Target, a thiol-disulfide oxidoreductase from Alphaproteobacteria: MTENNDTKTAVLYNASCPVCSYEINHYAQYSQNKALPIAFDDLNDSDKLAAWDIDPDTAARKLHVMKDGEVFAGIPAFIVLWQDMPRYRWLARLVGLPGVHWLACVVYDYVLAPLIYRWYMRRLRRGTA

Starting binder, a nanobody (VHH): QVQLQESGGGLVQPGGSLRLSCAASGLTDRIRGEGWFRQAPGKEREFVAMIGRRTGTTDYADSVKGRFTISRDNGKNTVYLQMDSLKPEDTAVYYCAARFSPARNYYDAPVYDSWGQGTQVTVSS

Predicted structure:
């Protein structure tokens, strides 16, 4: 039954955030071309979001990936995703090295993710004003 | 290690209302979502409604949208299904289910890890 959804891995991303979606759309095209069992869920789609049980704000702050009933966020989520895509598997190995992993987590969690989130929130407020 | 007990079923006239309850006990911290399914005689068990544990996000089968409401008591491990405008087609055994994982296919019964024994709902014609 879970195989009938044609996915073993799912990615939750913000399709309304140009920065966030630009990278993820490339992964989605690659996965589709290779018929990989990876689903890409837009956090703005309430039907898709219901499956994740994550509030929209938390979902917008970092990338989330679900695999085998477990949810990963941030760099661990990217590593899980890269491991399922043959072209990017080397990147998962590289970023998975202890020193590199720690640094990537620090940069993503404290610099990239907060900046992209603030950028997205500023953009959202302008759109509603 | 999660036990579910349904209650609130019964006989009701068309257009009537019932409220089903599902009490969870045991290792309830493992629950990531709860759902209601129903099975009419001679038919397969079908999805009715779902509620997410952390966010309270809900979804419903098209056949019950606008008539049924799923909710949860935050202070008690109890999930409710308010069934309004009941039709004879709603006659079935209603099952409460709990899943321990997030699941994109929460409509599918195999995704759920624990099940109640079921409660009969009959809408008389």
């Amino acid at each position: 039954m879970t195989e009938n959804n044609d996915t073993k891995t799912a990615v939750l991303y913000n399709a309304s955030c140009p920065v966030c979606s630009y990278e993820i759309n490339h992964y989605a095209q690659y996965s589709q071309n290779k018929a990989l069992p990876i689903a890409f869920d837009d956090l703005n789609d309430s039907d898709k979001l219901a499956a994740w049980d994550i509030d929209p704000d938390t979902a917008a702050r970092k990338l989330h990936v679900m695999k085998d009933g477990e949810v990963f966020a941030g760099i661990p989520a990217f590593i899980v995703l890269w491991q399922d895509m043959p072209r990017y598997r080397w990147l998962a190995r590289l970023v998975g090295l202890p020193g590199v992993h720690w640094l990537a987590c620090v940069v993503y969690d404290y610099v990239l993710a907060p900046l992209i989130y603030r950028w997205y929130m500023r953009r959202l407020r302008r759109g509603t004003a | 290690q999660v036990q579910l007990q349904e209650s609130g079923g019964g006989l009701v006239q068309p257009g009537g209302s019932l409220r089903l309850s599902c009490a969870a006990s045991g290792l309830t911290d493992r629950i990531r979502g709860e759902g209601w399914f129903r099975q009419a005689p001679g038919k397969e068990r079908e999805f009715v409604a779902m509620i997410g544990r952390r966010t309270g996000t809900t979804d419903y089968a098209d056949s019950v949208k606008g008539r049924f409401t799923i909710s949860r008591d935050n202070g008690k491990n109890t999930v409710y299904l308010q069934m309004d405008s009941l039709k004879p087609e709603d006659t079935a055994v209603y099952y409460c289910a709990a899943r321990f994982s997030p699941a994109r296919n929460y409509y599918d019964a195999p995704v759920y890890d624990s099940w109640g024994q079921g409660t009969q709902v009959t809408v008389s014609s």

The site comprises the target's helical K48–W52 and P56, the D53–D55 loop between them, strand residues including D41, M66 and V71, the loop residue G69, and the N-terminal tail. Both chains are numbered sequentially, without antibody conventions, and all mutations are in the binder. Every structure and outcome comes from a prediction and may differ from real binding.

The first variant combines R104->Y and P110->D in CDR3. The starting design has no reliable placement, so neither old residue has known contacts. The variant is predicted to engage the target less tightly than the start. It too lacks a clear pose, leaving the decline unexplained.

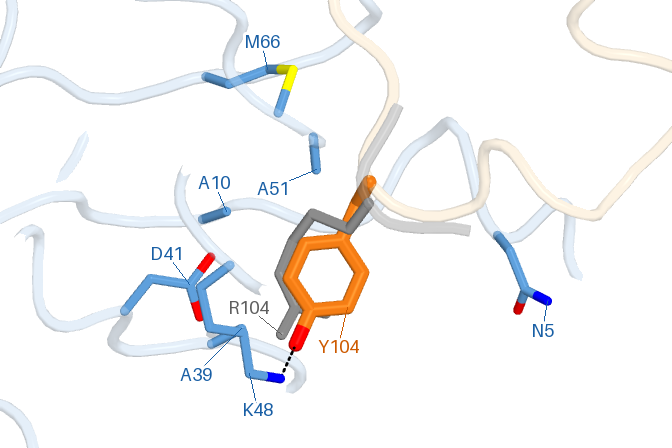
R104->Y near target D41, K48 and A51, with the old side chain gray, the new one orange and target residues blue. Throughout, dashed lines are the polar contacts of just the one model drawn; the text follows the consensus of the predictions, so the two can differ.

T57->R in CDR2 is tried with A103->S and P110->N in CDR3, again without known prior contacts. Modelled binding rises, and all three are carried forward. A defined pose emerges: R57 rests against target L49, A50 and P56, S103 grazes A51 and M66, and N110 makes no lasting contact. Arginine's long aliphatic stem may suit this nonpolar patch, although no mutation is isolated.

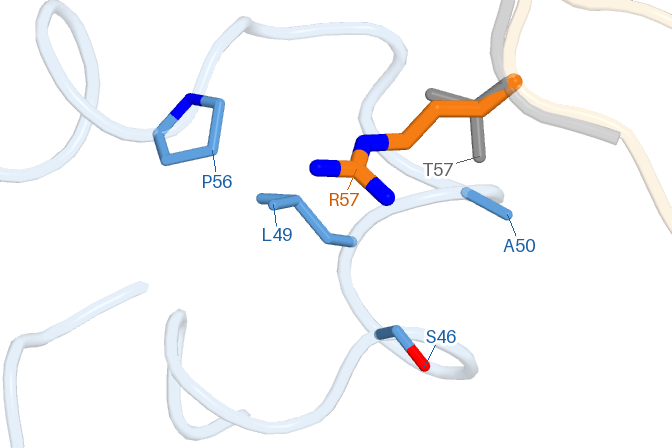
T57->R beside target L49, A50 and P56.

R54->Y alters a CDR2 residue that packs against target D53 and hydrogen-bonds to it through the backbone, while S101->D alters a CDR3 contact with target G69. The pair presumably makes the binder far inferior to the best design so far. The pose becomes uncertain. Both mutations make the binder more negative, which may be unfavorable at an acidic site.

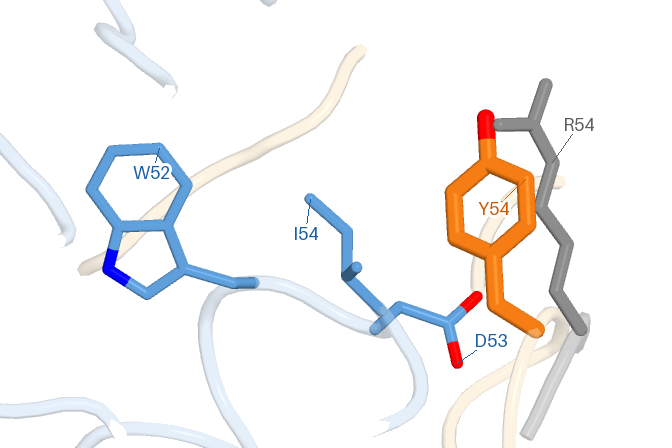
R54->Y, overlaid on the earlier design's pose, with target W52, D53 and I54.

S101->L and Y106->W replace CDR3 residues lying against target G69 and the A50–A51 pair, respectively. The predicted grip loosens sharply, and no dependable pose remains. A wider ring may fit poorly against the helix, but leucine's part cannot be separated.

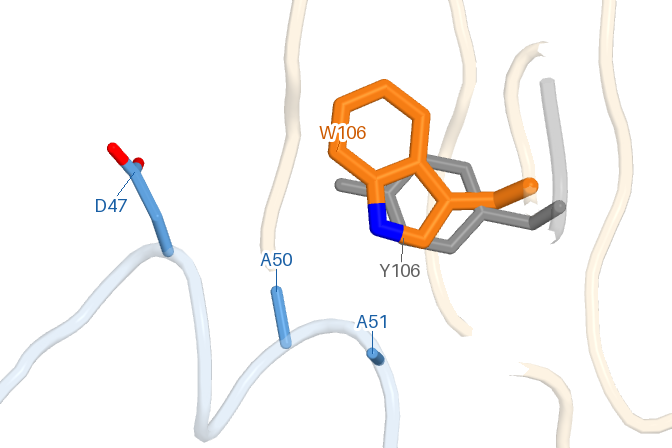
Y106->W near target D47, A50 and A51.

N105->S changes a CDR3 residue that brushes target N5, and Y106->R replaces the ring on target A50 and A51. The computed call is much worse. The binder has no settled placement, perhaps because two alanines offer little to a charged group.

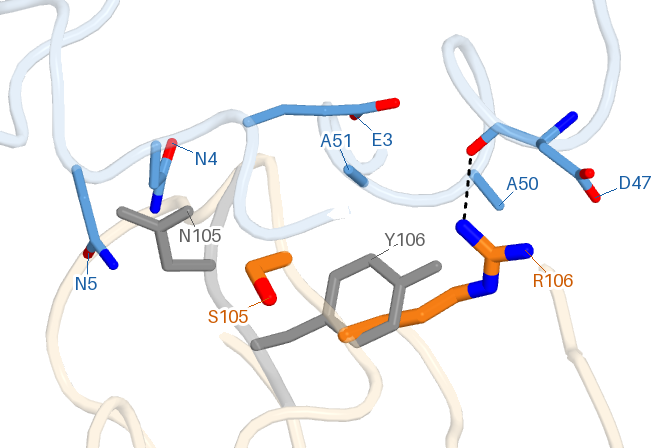
Y106->R and N105->S near target N5, A50 and A51.

P102->E replaces a CDR3 proline resting on target M66 and V71, and Y106->M again changes the contact with the two alanines. This variant is expected to bind about as tightly as the best design so far, which stays. E102 keeps proline's contacts and adds packing and a backbone-to-backbone hydrogen bond with target G69, but brings its charge close to D53. M106 reaches only A51. Binder R57 loses target L49, and R104 trades A51 for W52. These gains and losses plausibly cancel.

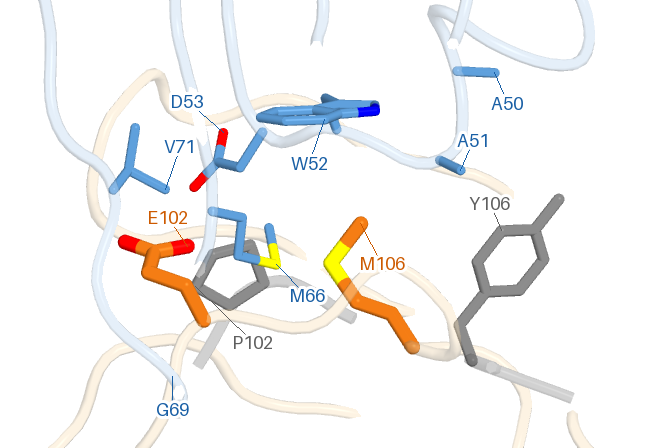
P102->E and Y106->M with target A50, A51, D53, M66, G69 and V71.

M50->W, R54->N and N105->K change a slight CDR2 contact with target A50, a contact with D53 and a slight contact with N5, respectively. Modelled binding drops steeply, with no clear pose. Tryptophan may crowd the interface, though any of the three could be responsible.

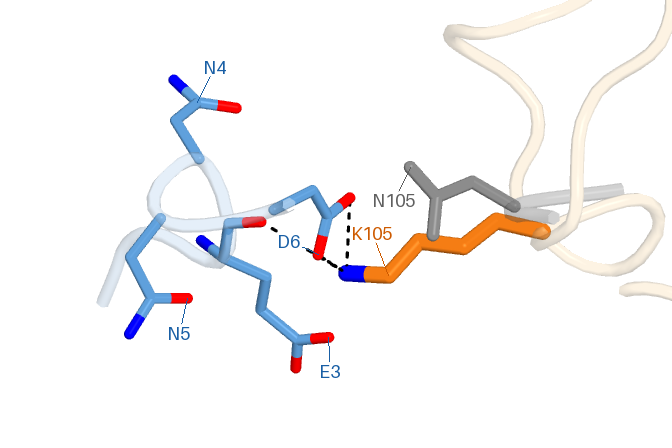
N105->K beside target E3, N4, N5 and D6.

T55->I and R57->E both lie in CDR2. T55 hydrogen-bonds to target D53 through side chain and backbone and lies along D53–D55, while R57 covers L49, A50 and P56. The pair presumably leaves the binder inferior to the best design so far, and its placement is unresolved. Isoleucine lacks threonine's hydroxyl and glutamate adds negative charge near an acidic loop, so either could be costly.

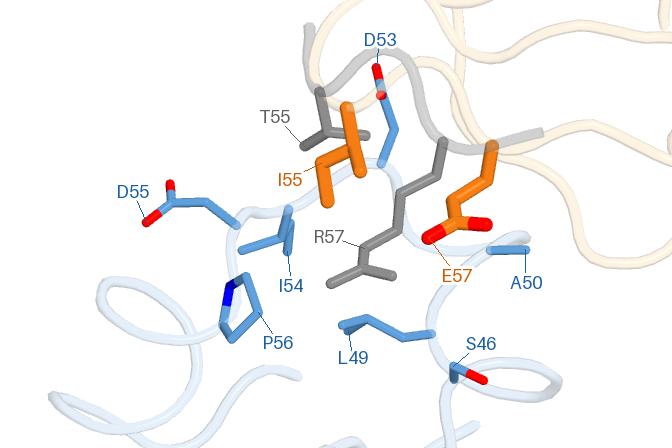
T55->I and R57->E with target L49, A50 and D53–P56.

P102->Y replaces the proline on target M66 and V71, and D108->N changes a CDR3 residue with no persistent contact. The predicted grip tightens greatly, and both are carried forward. Y102 packs against target D53, M66, G69 and V71 and forms a backbone-to-backbone hydrogen bond with G69. Unlike proline it has an amide hydrogen to donate, and unlike glutamate it offers a broad, uncharged surface. N108 remains out of contact, but the removal of a negative charge may also contribute.

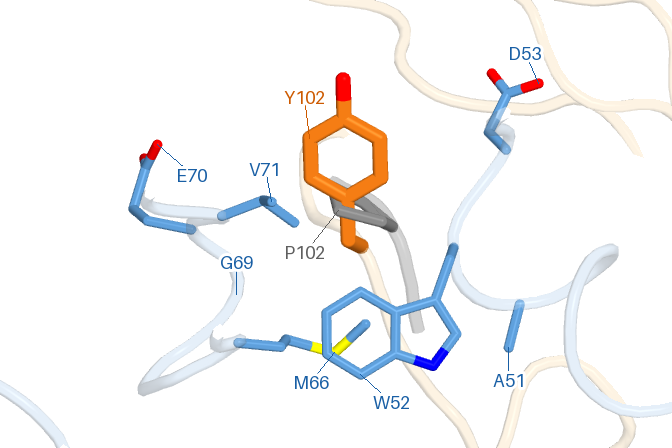
P102->Y among target D53, M66, G69 and V71.

R57->M is paired with R104->Y. R57 now rests on target L49 and A50, while R104 forms a salt bridge with D41 and packs against A51 and M66, close to the like-charged K48. The computed call is much worse. Yet M57 keeps its predecessor's contacts and adds target D53 and I54, and Y104 packs on A10, D41 and A51 and hydrogen-bonds to D41 and W52. CDR2 gains hydrogen bonds to D53, although T55 leaves I54. Losing the salt bridge and two positive charges may outweigh these additions.

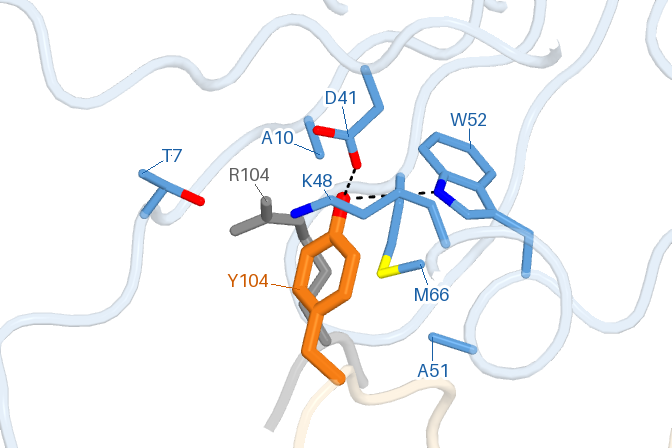
R104->Y among target A10, D41, A51, W52 and M66.

G33->S alters a CDR1 residue with no stable contact, S101->R the contact with target G69, and N105->Y a light touch on E3 and N5. The variant is predicted to engage the target as tightly as the best design so far and is not adopted. S33 stays clear, R101 still meets target G69, Y105 skims E3, N4 and T7, and Y102 loses D53. Position 101 apparently has room for a long side chain.

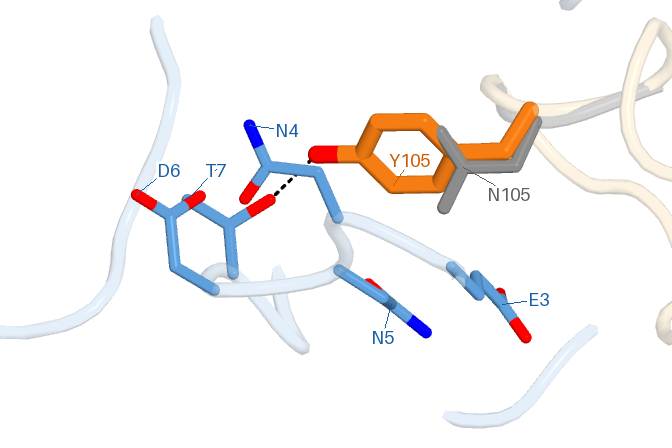
N105->Y beside target E3–T7.

R54->L changes a residue hydrogen-bonded to target D53 through both backbone and side chain, and N105->Y again changes the contact with the tail. Modelled binding holds steady, so neither is kept. L54 retains the backbone bond, Y105 hydrogen-bonds to target T7, and R57 gains I54. The backbone may matter more than the side chain at position 54, unless the new contacts mask a loss.

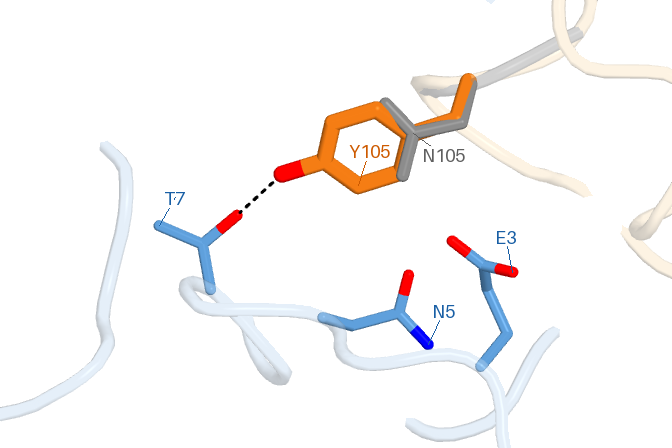
N105->Y with target E3, N5 and T7.

M50->N, G52->P and S103->Y replace residues that only graze the target, at A50, at D53, and at A51 and M66, respectively. Together they presumably make the binder far inferior to the best design so far. No reliable pose is found. Proline could distort CDR2, or tyrosine could be too large for position 103.

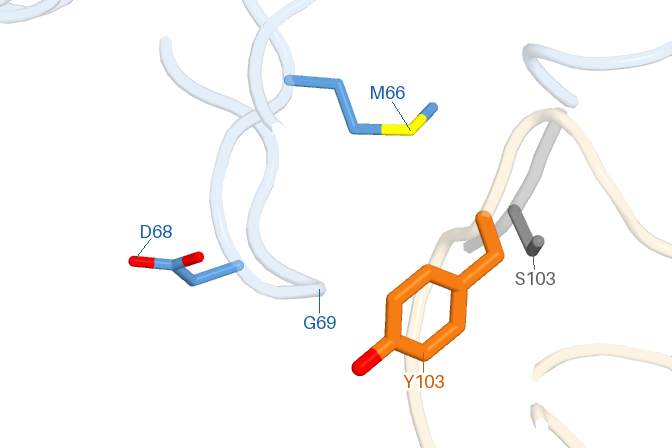
S103->Y near target M66, D68 and G69.

S101->G removes the side chain beside target G69, and Y107->F changes a CDR3 residue that brushes M1. The predicted grip neither tightens nor loosens, and the best design so far stands. G101 retains only a faint contact with target G69, F107 lies against E3, and R57 picks up I54. These small exchanges seem to matter little.

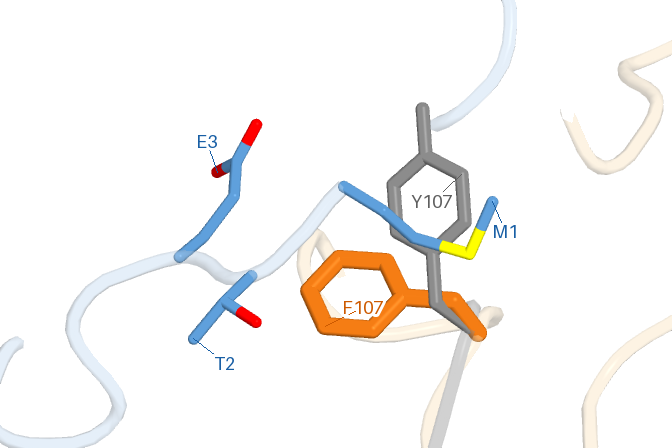
Y107->F beside target M1, T2 and E3.

G52->N and T58->N in CDR2 accompany N105->L, replacing marginal contacts with target D53, A50 and the tail, respectively. The computed call is much worse, with no defined pose. Such light contacts do not explain the loss, though both variants lacking G52 fare badly, suggesting that CDR2 may need glycine there.

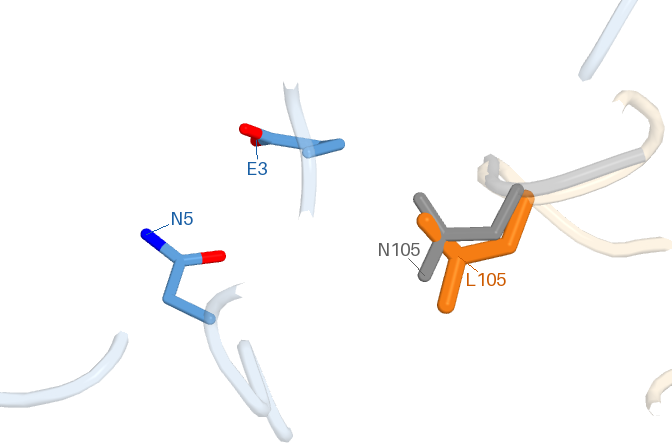
N105->L, overlaid on the earlier design's pose, with target E3 and N5.

R104->T replaces the salt-bridge partner of target D41, and Y106->R the ring on A50 and A51. This variant is expected to bind far less tightly than the best design so far, and its placement is uncertain. Threonine cannot reproduce the ion pair, and arginine at 106 again accompanies a large loss.

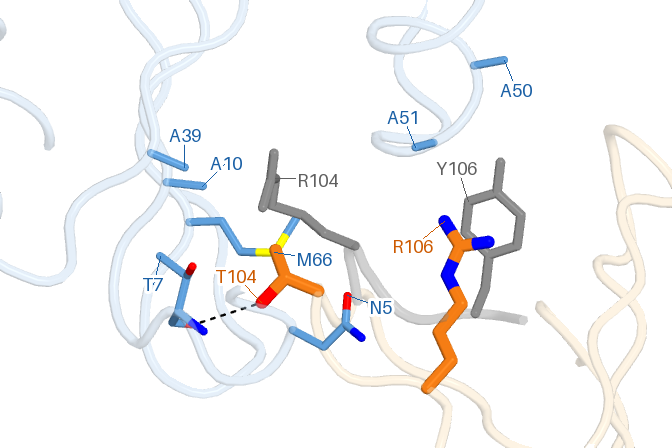
R104->T and Y106->R near target A10, A50, A51 and M66.

The best design overall carries T57->R, P102->Y, A103->S, D108->N and P110->N. It is predicted to bind far better than the start, with moderate confidence in its interface.

Final sequence: QVQLQESGGGLVQPGGSLRLSCAASGLTDRIRGEGWFRQAPGKEREFVAMIGRRTGRTDYADSVKGRFTISRDNGKNTVYLQMDSLKPEDTAVYYCAARFSYSRNYYNANVYDSWGQGTQVTVSS

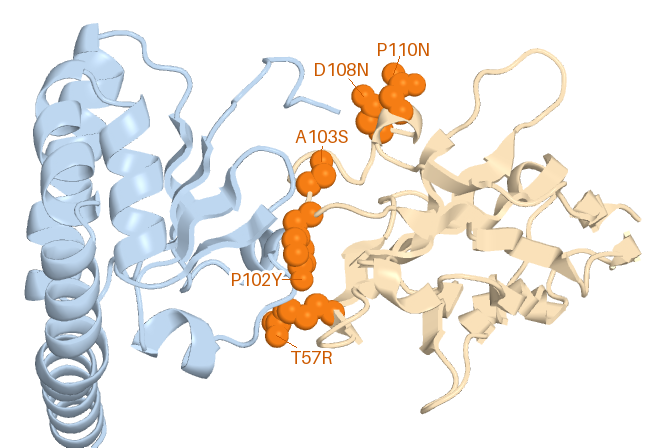
The final complex, with the target pale blue, the binder pale orange and side chains that differ from the start as orange spheres.

The predictions favor a binder that holds the target's helix and neighboring residues with both CDR2 and CDR3. In CDR2, the backbone of positions 53–55 and the T55 hydroxyl bond to target D53, while R57 lays a long side chain over L49 and A50. In CDR3, the favored residues are an uncharged aromatic at 102 covering target M66, G69 and V71, arginine at 104 to pair with D41, and tyrosine at 106 against A50 and A51, where methionine may be tolerated. Binder positions 101, 105 and 107 accept some substitutions without predicted gain. The predictions disfavor added negative charge near the acidic loop, replacing R104, arginine or tryptophan at 106, and changes to binder M50 or G52. Each of these was tested only alongside other mutations, so the individual assignments remain inferences.